The target is a MarR family transcriptional regulator from Lactobacillaceae: MSTTNTCSKLFKAVLTDRLKDVGVTYNTWISLYFINSHDIISQNNLAKLVGITGPSMVKIVQRLDDEGLIYQQQDSKDHRKKLISLTEDGIKKYNEILSIVIEYQKTMTKGLSQKELDIVANVFDKMIRNAKKALS

The starting binder is an antibody Fv, numbered sequentially along its heavy and light chains: VH: EVQLVQSGAEVKKPGESLKISCKGSGYDSTYSRIGWVRQMPGKGLEWMGDILFYNSFVYYSEKFKVQVTISADKSISTAYLQWSSLKASDTAMYYCARLRLGSSGYYDYWGQGTLVTVSS VL: DIVMTQTPLSLSVTPGQPASISCRSSQSLLQSNGRNLLHWYLQKPGQSPQLLIYEASNRYEGVPDRFSGSGSGTDFTLKISRVEAEDVGVYYCMQATYIPPTFGQGTKVEIK

This is the structural model for those sequences.
Amino acid sequence: MSTTNTCSKLFKAVLTDRLKDVGVTYNTWISLYFINSHDIISQNNLAKLVGITGPSMVKIVQRLDDEGLIYQQQDSKDHRKKLISLTEDGIKKYNEILSIVIEYQKTMTKGLSQKELDIVANVFDKMIRNAKKALS
Amino acid sequence: EVQLVQSGAEVKKPGESLKISCKGSGYDSTYSRIGWVRQMPGKGLEWMGDILFYNSFVYYSEKFKVQVTISADKSISTAYLQWSSLKASDTAMYYCARLRLGSSGYYDYWGQGTLVTVSS
Amino acid sequence: DIVMTQTPLSLSVTPGQPASISCRSSQSLLQSNGRNLLHWYLQKPGQSPQLLIYEASNRYEGVPDRFSGSGSGTDFTLKISRVEAEDVGVYYCMQATYIPPTFGQGTKVEIK
Repeated sequence: MSTTNTCSKLFKAVLTDRLKDVGVTYNTWISLYFINSHDIISQNNLAKLVGITGPSMVKIVQRLDDEGLIYQQQDSKDHRKKLISLTEDGIKKYNEILSIVIEYQKTMTKGLSQKELDIVANVFDKMIRNAKKALS
Repeated sequence: EVQLVQSGAEVKKPGESLKISCKGSGYDSTYSRIGWVRQMPGKGLEWMGDILFYNSFVYYSEKFKVQVTISADKSISTAYLQWSSLKASDTAMYYCARLRLGSSGYYDYWGQGTLVTVSS
Repeated sequence: DIVMTQTPLSLSVTPGQPASISCRSSQSLLQSNGRNLLHWYLQKPGQSPQLLIYEASNRYEGVPDRFSGSGSGTDFTLKISRVEAEDVGVYYCMQATYIPPTFGQGTKVEIK
């Protein structure tokens, strides 16, 4: 368990450092990742997926909107919902950052076989399900 | 030059299936969204849904969500609108249109339309 | 869904005279960034729709300057300073501030 925590902290630190080269924070990258994964996602759900507060997400969304990387629409049935999607520039920026993330992932997994990676993925998937069950 | 070319007019009977197409040219379709708009005889325009070619994600109008399937083939820059079982009430003109991806949400280029007639 | 109401639904105009079309939304289309995602299309007889005005007041490329759009919030206007024979058809407003996007019912413009 302490090894898992150390690994997570160091992986985040390395990625954060690599993302500085393109002027992107860790939370901004994770936000773009989830926006890309859903095409349209509510701001509240995005905050939950990224693991940050609502006010912190408002700041990220405003910055992404100001940079022309996202657009927002209100849901006509629930005006408290803001629905977010990537623009063309947002998709291009996401793909630019993704190539940095792919190289980062190769560095973090150097010396591991695909079989080892599959085992690790299955192990973490099971542990995540156990943790979610325990919190319910 | 940007063009959207739709498949030809269709005359069908109730219960038959149909798939109509919209082929784009003169632009990079990867980052485009194609919308489908219905116009019933003598009526106005109704939004049916949009498809983003990048990830093939479709956003449907709730009215049309269970009545039609929207899909795309990125390799030939073509969007599709499909019915598994047509009804007489599906008789209409169907337009495809390119949504300019950005902050504005407008359709800048439209196909010529496909007239679908469903009658016994 | 956001209801877009156009008035008048039909308009007969003497050539060379002005025309004005109103579009009213059931809720404000003004975003926090100051933009109104309200667009105008023309559908000429036997043709597909074509974009005229985007974001309430911006003429699309190639649209003659006799067309102008104005308004904000819930009330929008399309004006044609001098109607020509080629301007006949049905004019639609469309909002994109909300999902789903919705069209007005259309305004048919004819020449007297």

Every structure and every effect on binding described here is a computer prediction, not a measurement.

Q: Light Ile99, in CDR-L3, rests against target Ile40, Gln73 and Leu83, while its backbone hydrogen-bonds to target Gln74 and Ser76. Would light I99F be preferred over the starting design for engaging the target?

A: No, the starting design is predicted to bind better, and it stays. The variant cannot be placed reliably on the target, perhaps because a phenyl ring is too bulky to let the backbones pair.

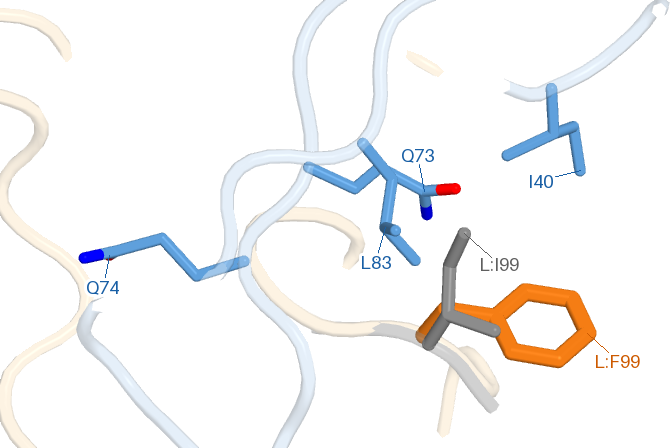
Light I99F near target Ile40, Gln73, Gln74 and Leu83, with the old side chain gray, the new one orange and target residues blue. Each close-up shows one of several predicted models, with close polar atoms joined by dashes; the text goes by what most predictions agree on, which may be fewer bonds.

Q: Heavy Tyr31, in CDR-H1, lies against target Glu88, Ile91 and Lys92, and heavy Leu52, in CDR-H2, grazes target Asp39. Is predicted binding worse or better with heavy Y31E and L52H?

A: Neither; it is about unchanged, and the starting design stays. Heavy Glu31 has no stable contact, heavy His52 meets target Asp39, and the binder shifts. Heavy Tyr54 lets go of target Asn36, Ile91 and Asn95, but new heavy-chain contacts with target Asp39, Tyr71 and Leu83 may compensate.

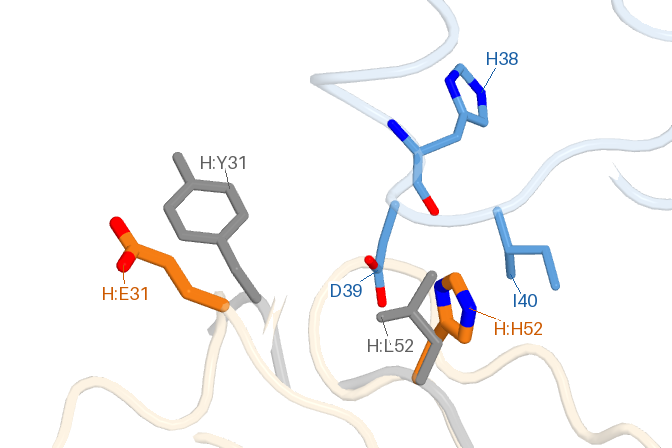
Heavy Y31E and L52H with target His38, Asp39 and Ile40, the old binder laid onto the new pose.

Q: Heavy Ser103, in CDR-H3, has no consistent contact with the target. How does the heavy S103N design bind compared with the starting one?

A: It is predicted to bind more tightly and becomes the best design so far. Heavy Asn103 hydrogen-bonds to the side chain and backbone of target Asp65 and leans on target Tyr71. Light Asn33 gains a hydrogen bond and light Arg35 a salt bridge to that same aspartate. Heavy Leu52 also reaches target Ile91, though heavy Tyr54 loses its bond to target Asn36. The longer amide probably spans a gap that serine cannot.

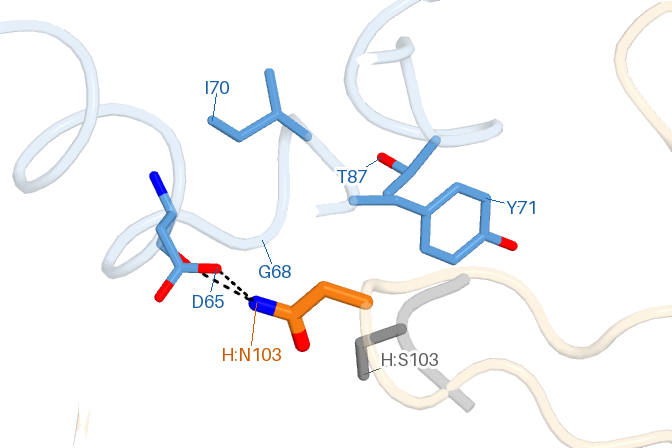
Heavy S103N with target Asp65, Gly68, Ile70, Tyr71 and Thr87.

Q: Heavy Tyr31 now hydrogen-bonds to target Asn95 while covering Glu88, Ile91 and Lys92 on the same helix. Is heavy Y31M affinity-enhancing, affinity-reducing or affinity-neutral?

A: Strongly affinity-reducing in the prediction, so tyrosine stays. No dependable binding arrangement emerges. Flexible methionine lacks both the flat ring and the hydroxyl, which may matter in this orientation; the earlier design that tolerates losing this tyrosine has a second replacement and sits differently.

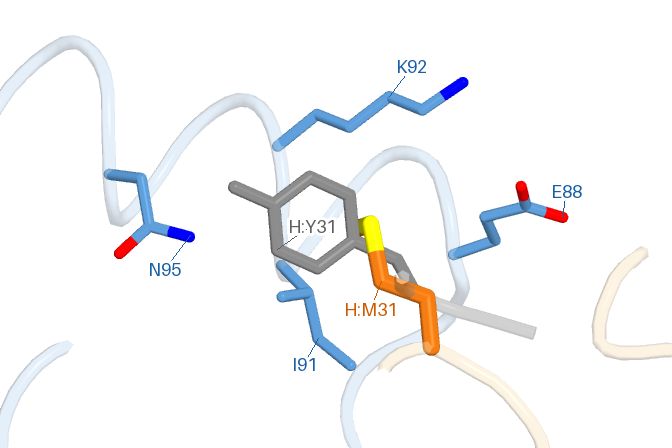
Heavy Y31M with target Glu88, Ile91, Lys92 and Asn95.

Q: Heavy Tyr54, in CDR-H2, touches target Ile91 and Asn95 and hydrogen-bonds to the latter. Would heavy Y54F be preferred over the best design so far?

A: No, the tyrosine version is predicted to bind far better and is kept. The variant's position on the target is uncertain. Only the hydroxyl is removed, which suggests that a polar tip matters beside target Asn95.

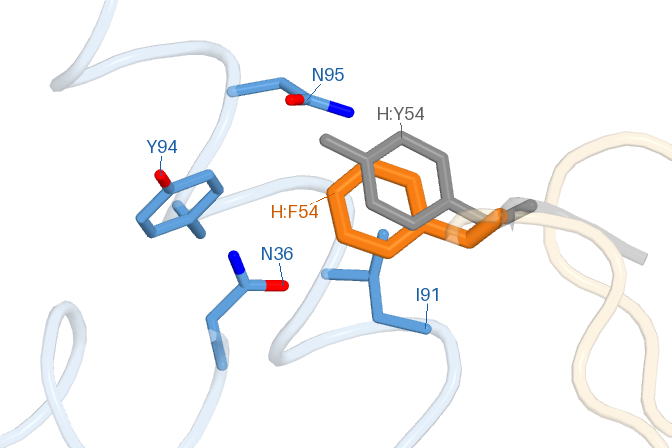
Heavy Y54F with target Asn36, Ile91, Tyr94 and Asn95.

Q: Heavy Gly102, in CDR-H3, hydrogen-bonds through its backbone to target Tyr71. Is binding worse or better with heavy G102Y?

A: Far worse, as modelled, and glycine stays. There is no trustworthy complex to inspect, but the loop may need glycine's backbone freedom or lack room for a ring.

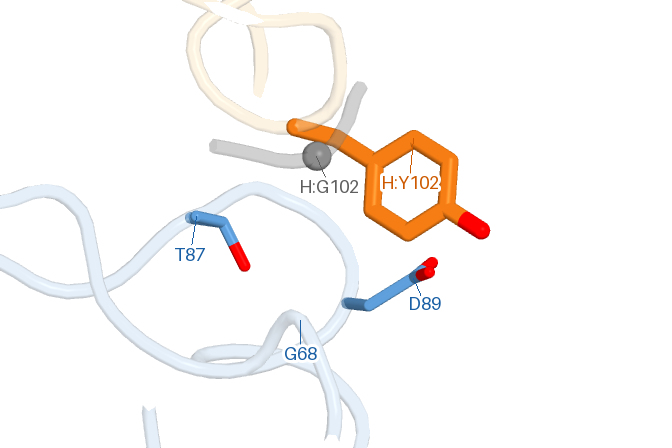
Heavy G102Y with target Gly68, Thr87 and Asp89.

Q: Heavy Phe57, in CDR-H2, sits against Asp39 in a target loop. How does the heavy F57L design bind compared with the best design so far?

A: It is predicted to bind much more weakly and is dropped. It finds no convincing fit. Leucine is also hydrophobic, so the ring's reach or flat shape may be what counts.

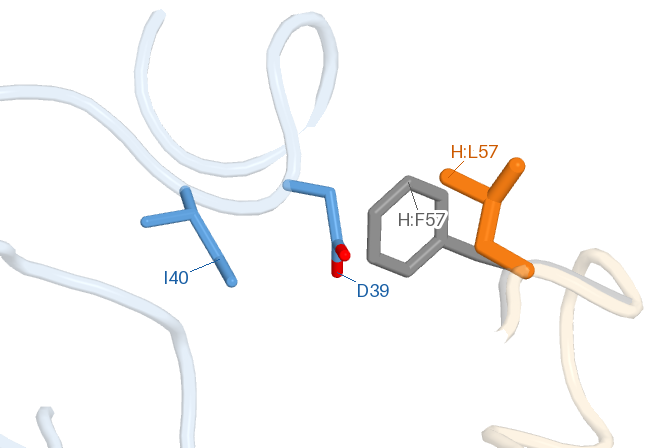
Heavy F57L with target Asp39 and Ile40.

Q: In CDR-H3, heavy Leu101 contacts target Glu88, and heavy Ser104 skims target Tyr71. Taken together, do heavy L101F and S104R enhance affinity, reduce it or leave it alone?

A: They reduce predicted affinity, and neither is kept. Heavy Phe101 holds no lasting contact, heavy Arg104 still only skims target Tyr71, and light Ala96 loses its backbone hydrogen bond to target Gln73. The larger side chains may fit the loop poorly, though their effects cannot be separated.

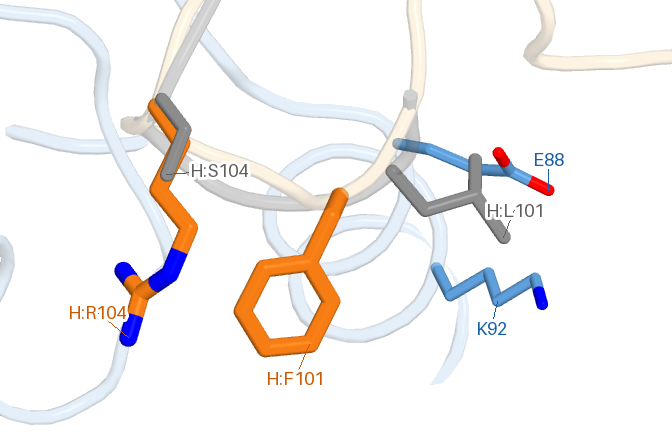
Heavy L101F and S104R with target Glu88 and Lys92.

Q: Heavy Phe57 still rests on target Asp39. Would heavy F57Y be preferred over the best design so far for engaging the target?

A: No, the phenylalanine version is expected to bind better and stays. Heavy Tyr57 touches both Asp39 and Ile40 on the target, so the contacts do not explain the decline. It is milder than with leucine, consistent with a preference for a ring.

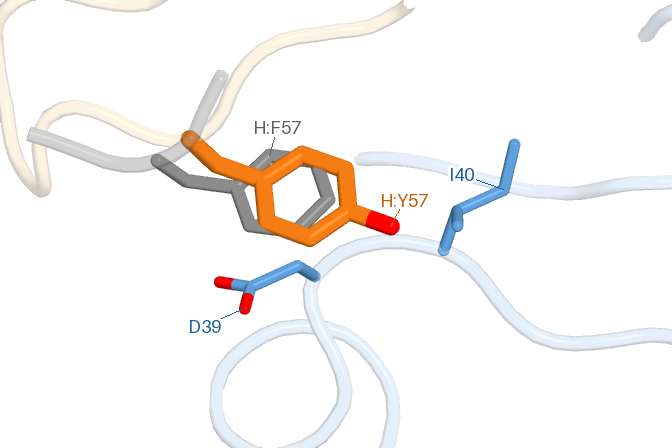
Heavy F57Y with target Asp39 and Ile40.

Q: Heavy Arg33, in CDR-H1, hydrogen-bonds to the backbone of target Leu86. Is predicted binding worse or better with heavy R33F?

A: Worse, so arginine stays. Heavy Phe33 merely brushes target Leu86, and heavy Tyr59 loses contact with target Ile40. A likely reason is that a phenyl ring cannot replace arginine as a hydrogen-bond donor.

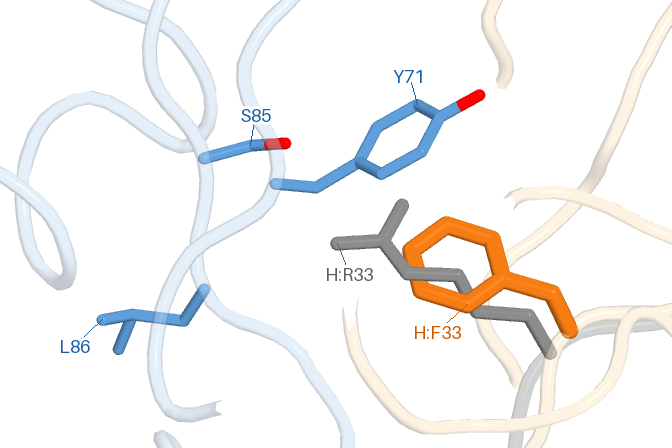
Heavy R33F with target Tyr71, Ser85 and Leu86.

Q: Heavy Leu101 lies against Glu88 in a target helix. How does the heavy L101P design bind compared with the best design so far?

A: It binds more tightly in the prediction and is carried forward. Proline keeps the contact with target Glu88, while heavy Asn103 now also touches target Gly68 and hydrogen-bonds to the backbone of target Ile70. Proline restricts the backbone and may hold CDR-H3 in a shape that presents the asparagine better.

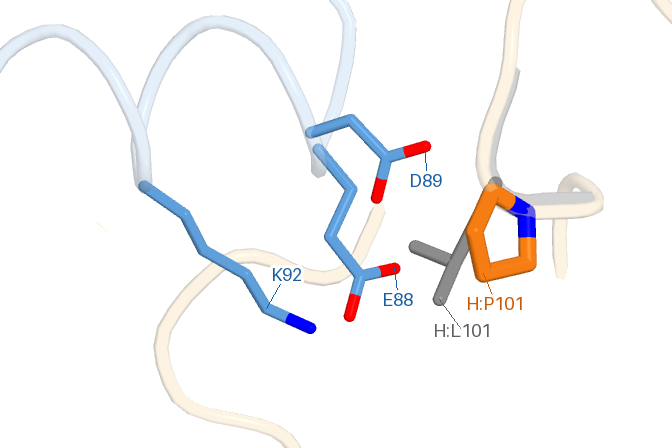
Heavy L101P with target Glu88, Asp89 and Lys92.

Q: Heavy Tyr59, in CDR-H2, contacts target Ile40, and light Arg35, in CDR-L1, forms a salt bridge with target Asp65. Is heavy Y59M plus light R35N affinity-enhancing, affinity-reducing or affinity-neutral?

A: Roughly affinity-neutral, as computed, and the pair is not adopted. Heavy Met59 hardly reaches target Ile40, and light Asn35 has no regular partner. The salt bridge may be dispensable because heavy Asn103 and light Asn33 also engage target Asp65.

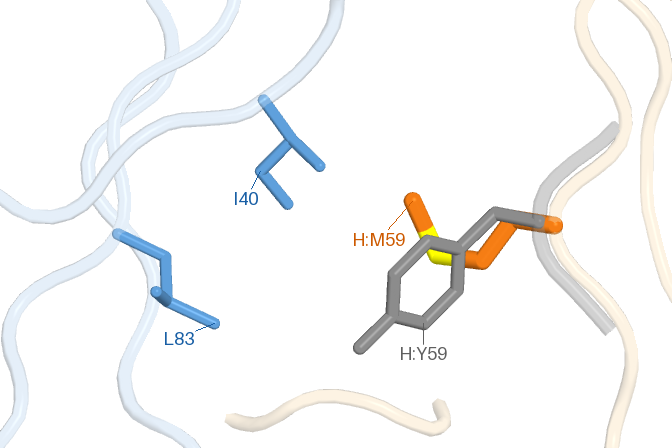
Heavy Y59M with target Ile40 and Leu83.

Q: Heavy Tyr31 contacts target Glu88, Ile91, Lys92 and Asn95. Heavy Asn103 hydrogen-bonds to target Asp65 and Ile70 and touches target Gly68 and Tyr71. Would heavy Y31Q with N103I be preferred over the best design so far?

A: No, the existing design is predicted to bind far better and remains in place. The variant yields no reliable complex. Glutamine lacks the ring and isoleucine's side chain cannot hydrogen-bond, so either or both could be responsible.

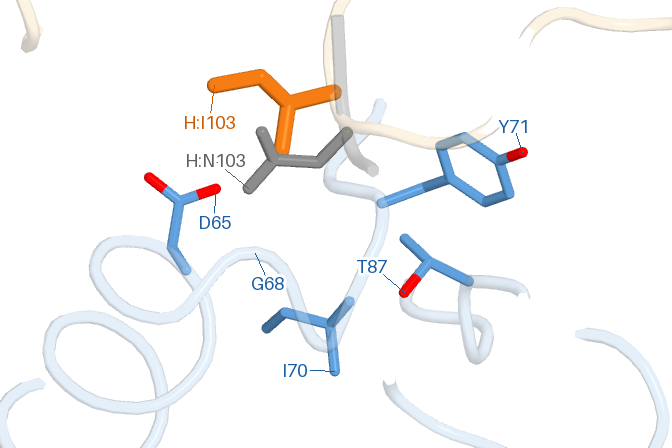
Heavy N103I with target Asp65, Gly68, Ile70, Tyr71 and Thr87.

Q: Heavy Tyr31 lies along the target helix from Glu88 to Asn95, while heavy Arg33 touches target Tyr71 and bonds to the backbone of target Leu86. Is binding worse or better with heavy Y31E and R33H?

A: Much worse in the prediction, and both are discarded. How this design would sit is unresolved. Glutamate may be repelled by target Glu88, and histidine may fall short of target Leu86. Heavy Y31E is tolerated alongside L52H in the starting design, so its cost may depend on context.

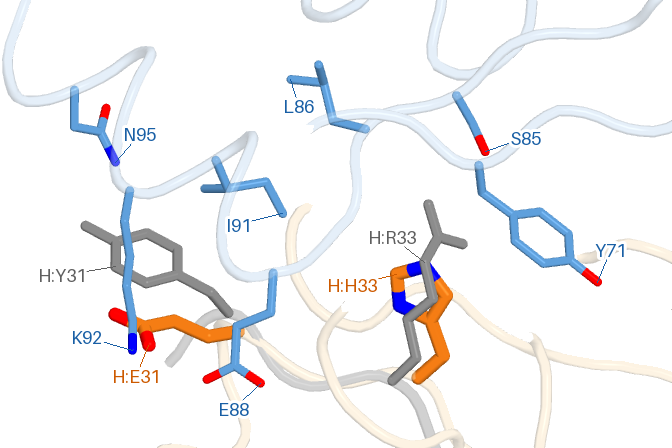
Heavy Y31E and R33H with target Tyr71, Ser85, Leu86, Glu88, Ile91, Lys92 and Asn95.

Q: In CDR-L3, light Tyr98 lies against target Gln74, Ser76 and His79. Light Ile99 touches target Gln73 and pairs its backbone with target Gln74 and Ser76. How does a design with light Y98F and I99L bind compared with the best design so far?

A: It is predicted to bind more tightly, and both replacements are kept. Their contacts are unchanged, while heavy Tyr59 gains a hydrogen bond to the backbone of target Asp39. The local contacts do not explain the gain, and neither replacement can take sole credit. At light position 99, leucine seems to fit where the larger phenylalanine does not.

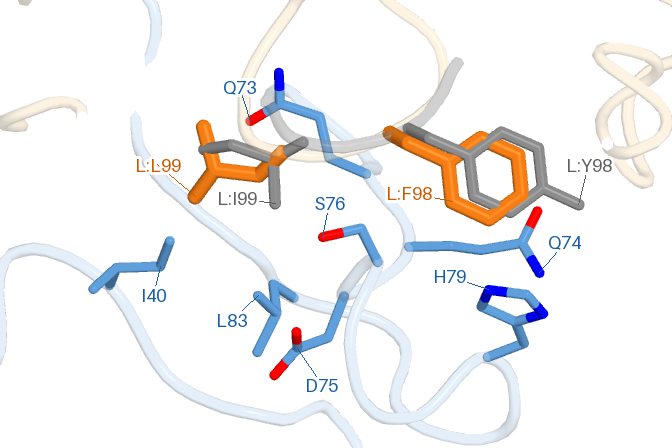
Light Y98F and I99L with target Ile40, Gln73, Gln74, Asp75, Ser76, His79 and Leu83.

Q: Heavy Phe53, in CDR-H2, has no persistent target contact, and heavy Arg100, in CDR-H3, only grazes target Tyr71. Is heavy F53M plus R100T affinity-enhancing, affinity-reducing or affinity-neutral?

A: Affinity-enhancing, as modelled, and both carry forward. Neither new residue adds a contact, but the backbone of heavy Pro101 now hydrogen-bonds with that of target Glu88 and Asp89. Meanwhile, heavy Tyr31 leaves target Glu88 and heavy Arg33 leaves target Tyr71. The benefit is probably indirect, with one or both replacements changing how the loops settle.

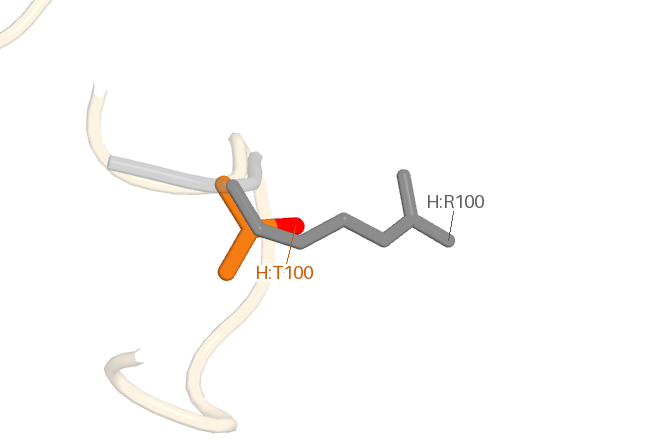
Heavy R100T, with no target residue close enough to be drawn.

Q: Heavy Asn103 hydrogen-bonds to target Asp65 and Ile70 and rests against target Gly68 and Tyr71. Would heavy N103H be preferred over the best design so far?

A: No; neither is predicted to bind appreciably better, so asparagine stays. Histidine keeps the bonds to target Asp65 and the contact with Gly68, but gives up target Ile70 and Tyr71. Elsewhere, heavy Tyr31 bonds to target Asn95 as heavy Tyr54 leaves it, and heavy Arg33 regains target Tyr71 and Leu86. These changes may balance out, with either polar side chain able to serve the aspartate.

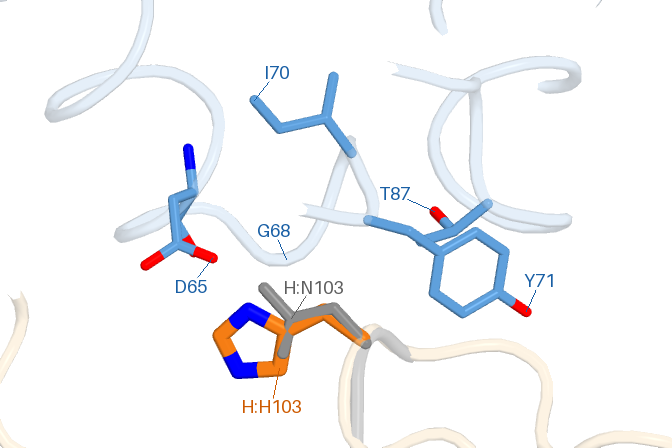
Heavy N103H with target Asp65, Gly68, Ile70, Tyr71 and Thr87.

The best design overall carries heavy F53M, R100T, L101P and S103N with light Y98F and I99L: VH: EVQLVQSGAEVKKPGESLKISCKGSGYDSTYSRIGWVRQMPGKGLEWMGDILMYNSFVYYSEKFKVQVTISADKSISTAYLQWSSLKASDTAMYYCARLTPGNSGYYDYWGQGTLVTVSS VL: DIVMTQTPLSLSVTPGQPASISCRSSQSLLQSNGRNLLHWYLQKPGQSPQLLIYEASNRYEGVPDRFSGSGSGTDFTLKISRVEAEDVGVYYCMQATFLPPTFGQGTKVEIK

It is predicted to bind far better than the start, although confidence in its modelled interface is only moderate.

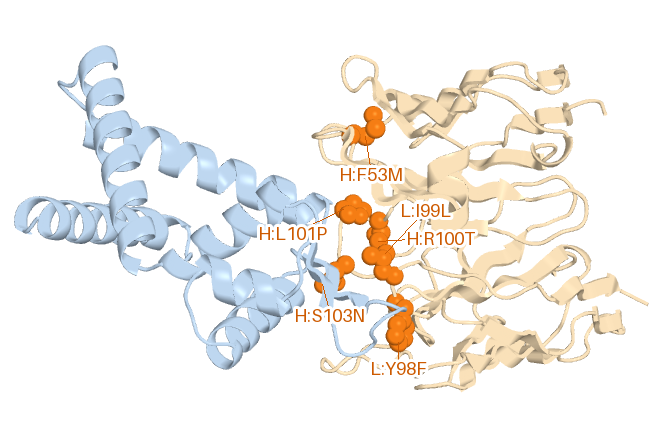
The whole final complex, with the target pale blue, the binder pale orange and side chains that differ from the start as orange spheres.

So what does this target want from a binder? In CDR-H3, the predictions favor asparagine or histidine at heavy 103 to hydrogen-bond with target Asp65, glycine at heavy 102, and proline at heavy 101 against target Glu88 and Asp89. Heavy Met53 and Thr100 are favored as a pair, apparently for indirect reasons.

Along the target helix bearing Ile91 and Asn95, the predictions favor tyrosines at heavy 31 and 54, although both finish with packing contacts rather than hydrogen bonds. They also prefer phenylalanine at heavy 57 beside target Asp39, and arginine over phenylalanine at heavy 33. The CDR-L3 backbone hydrogen-bonds to target Gln73, Gln74 and Ser76, with light Phe98 and Leu99 the preferred combination. Heavy 59 and light 35 appear more forgiving.

The predictions argue against bulky rings at light 99 or heavy 102, leucine or tyrosine at heavy 57, and giving up the tyrosines at heavy 31 and 54 in this orientation. Heavy Phe101, Arg104 and Ile103 also look like poor choices, though each is seen only alongside another replacement.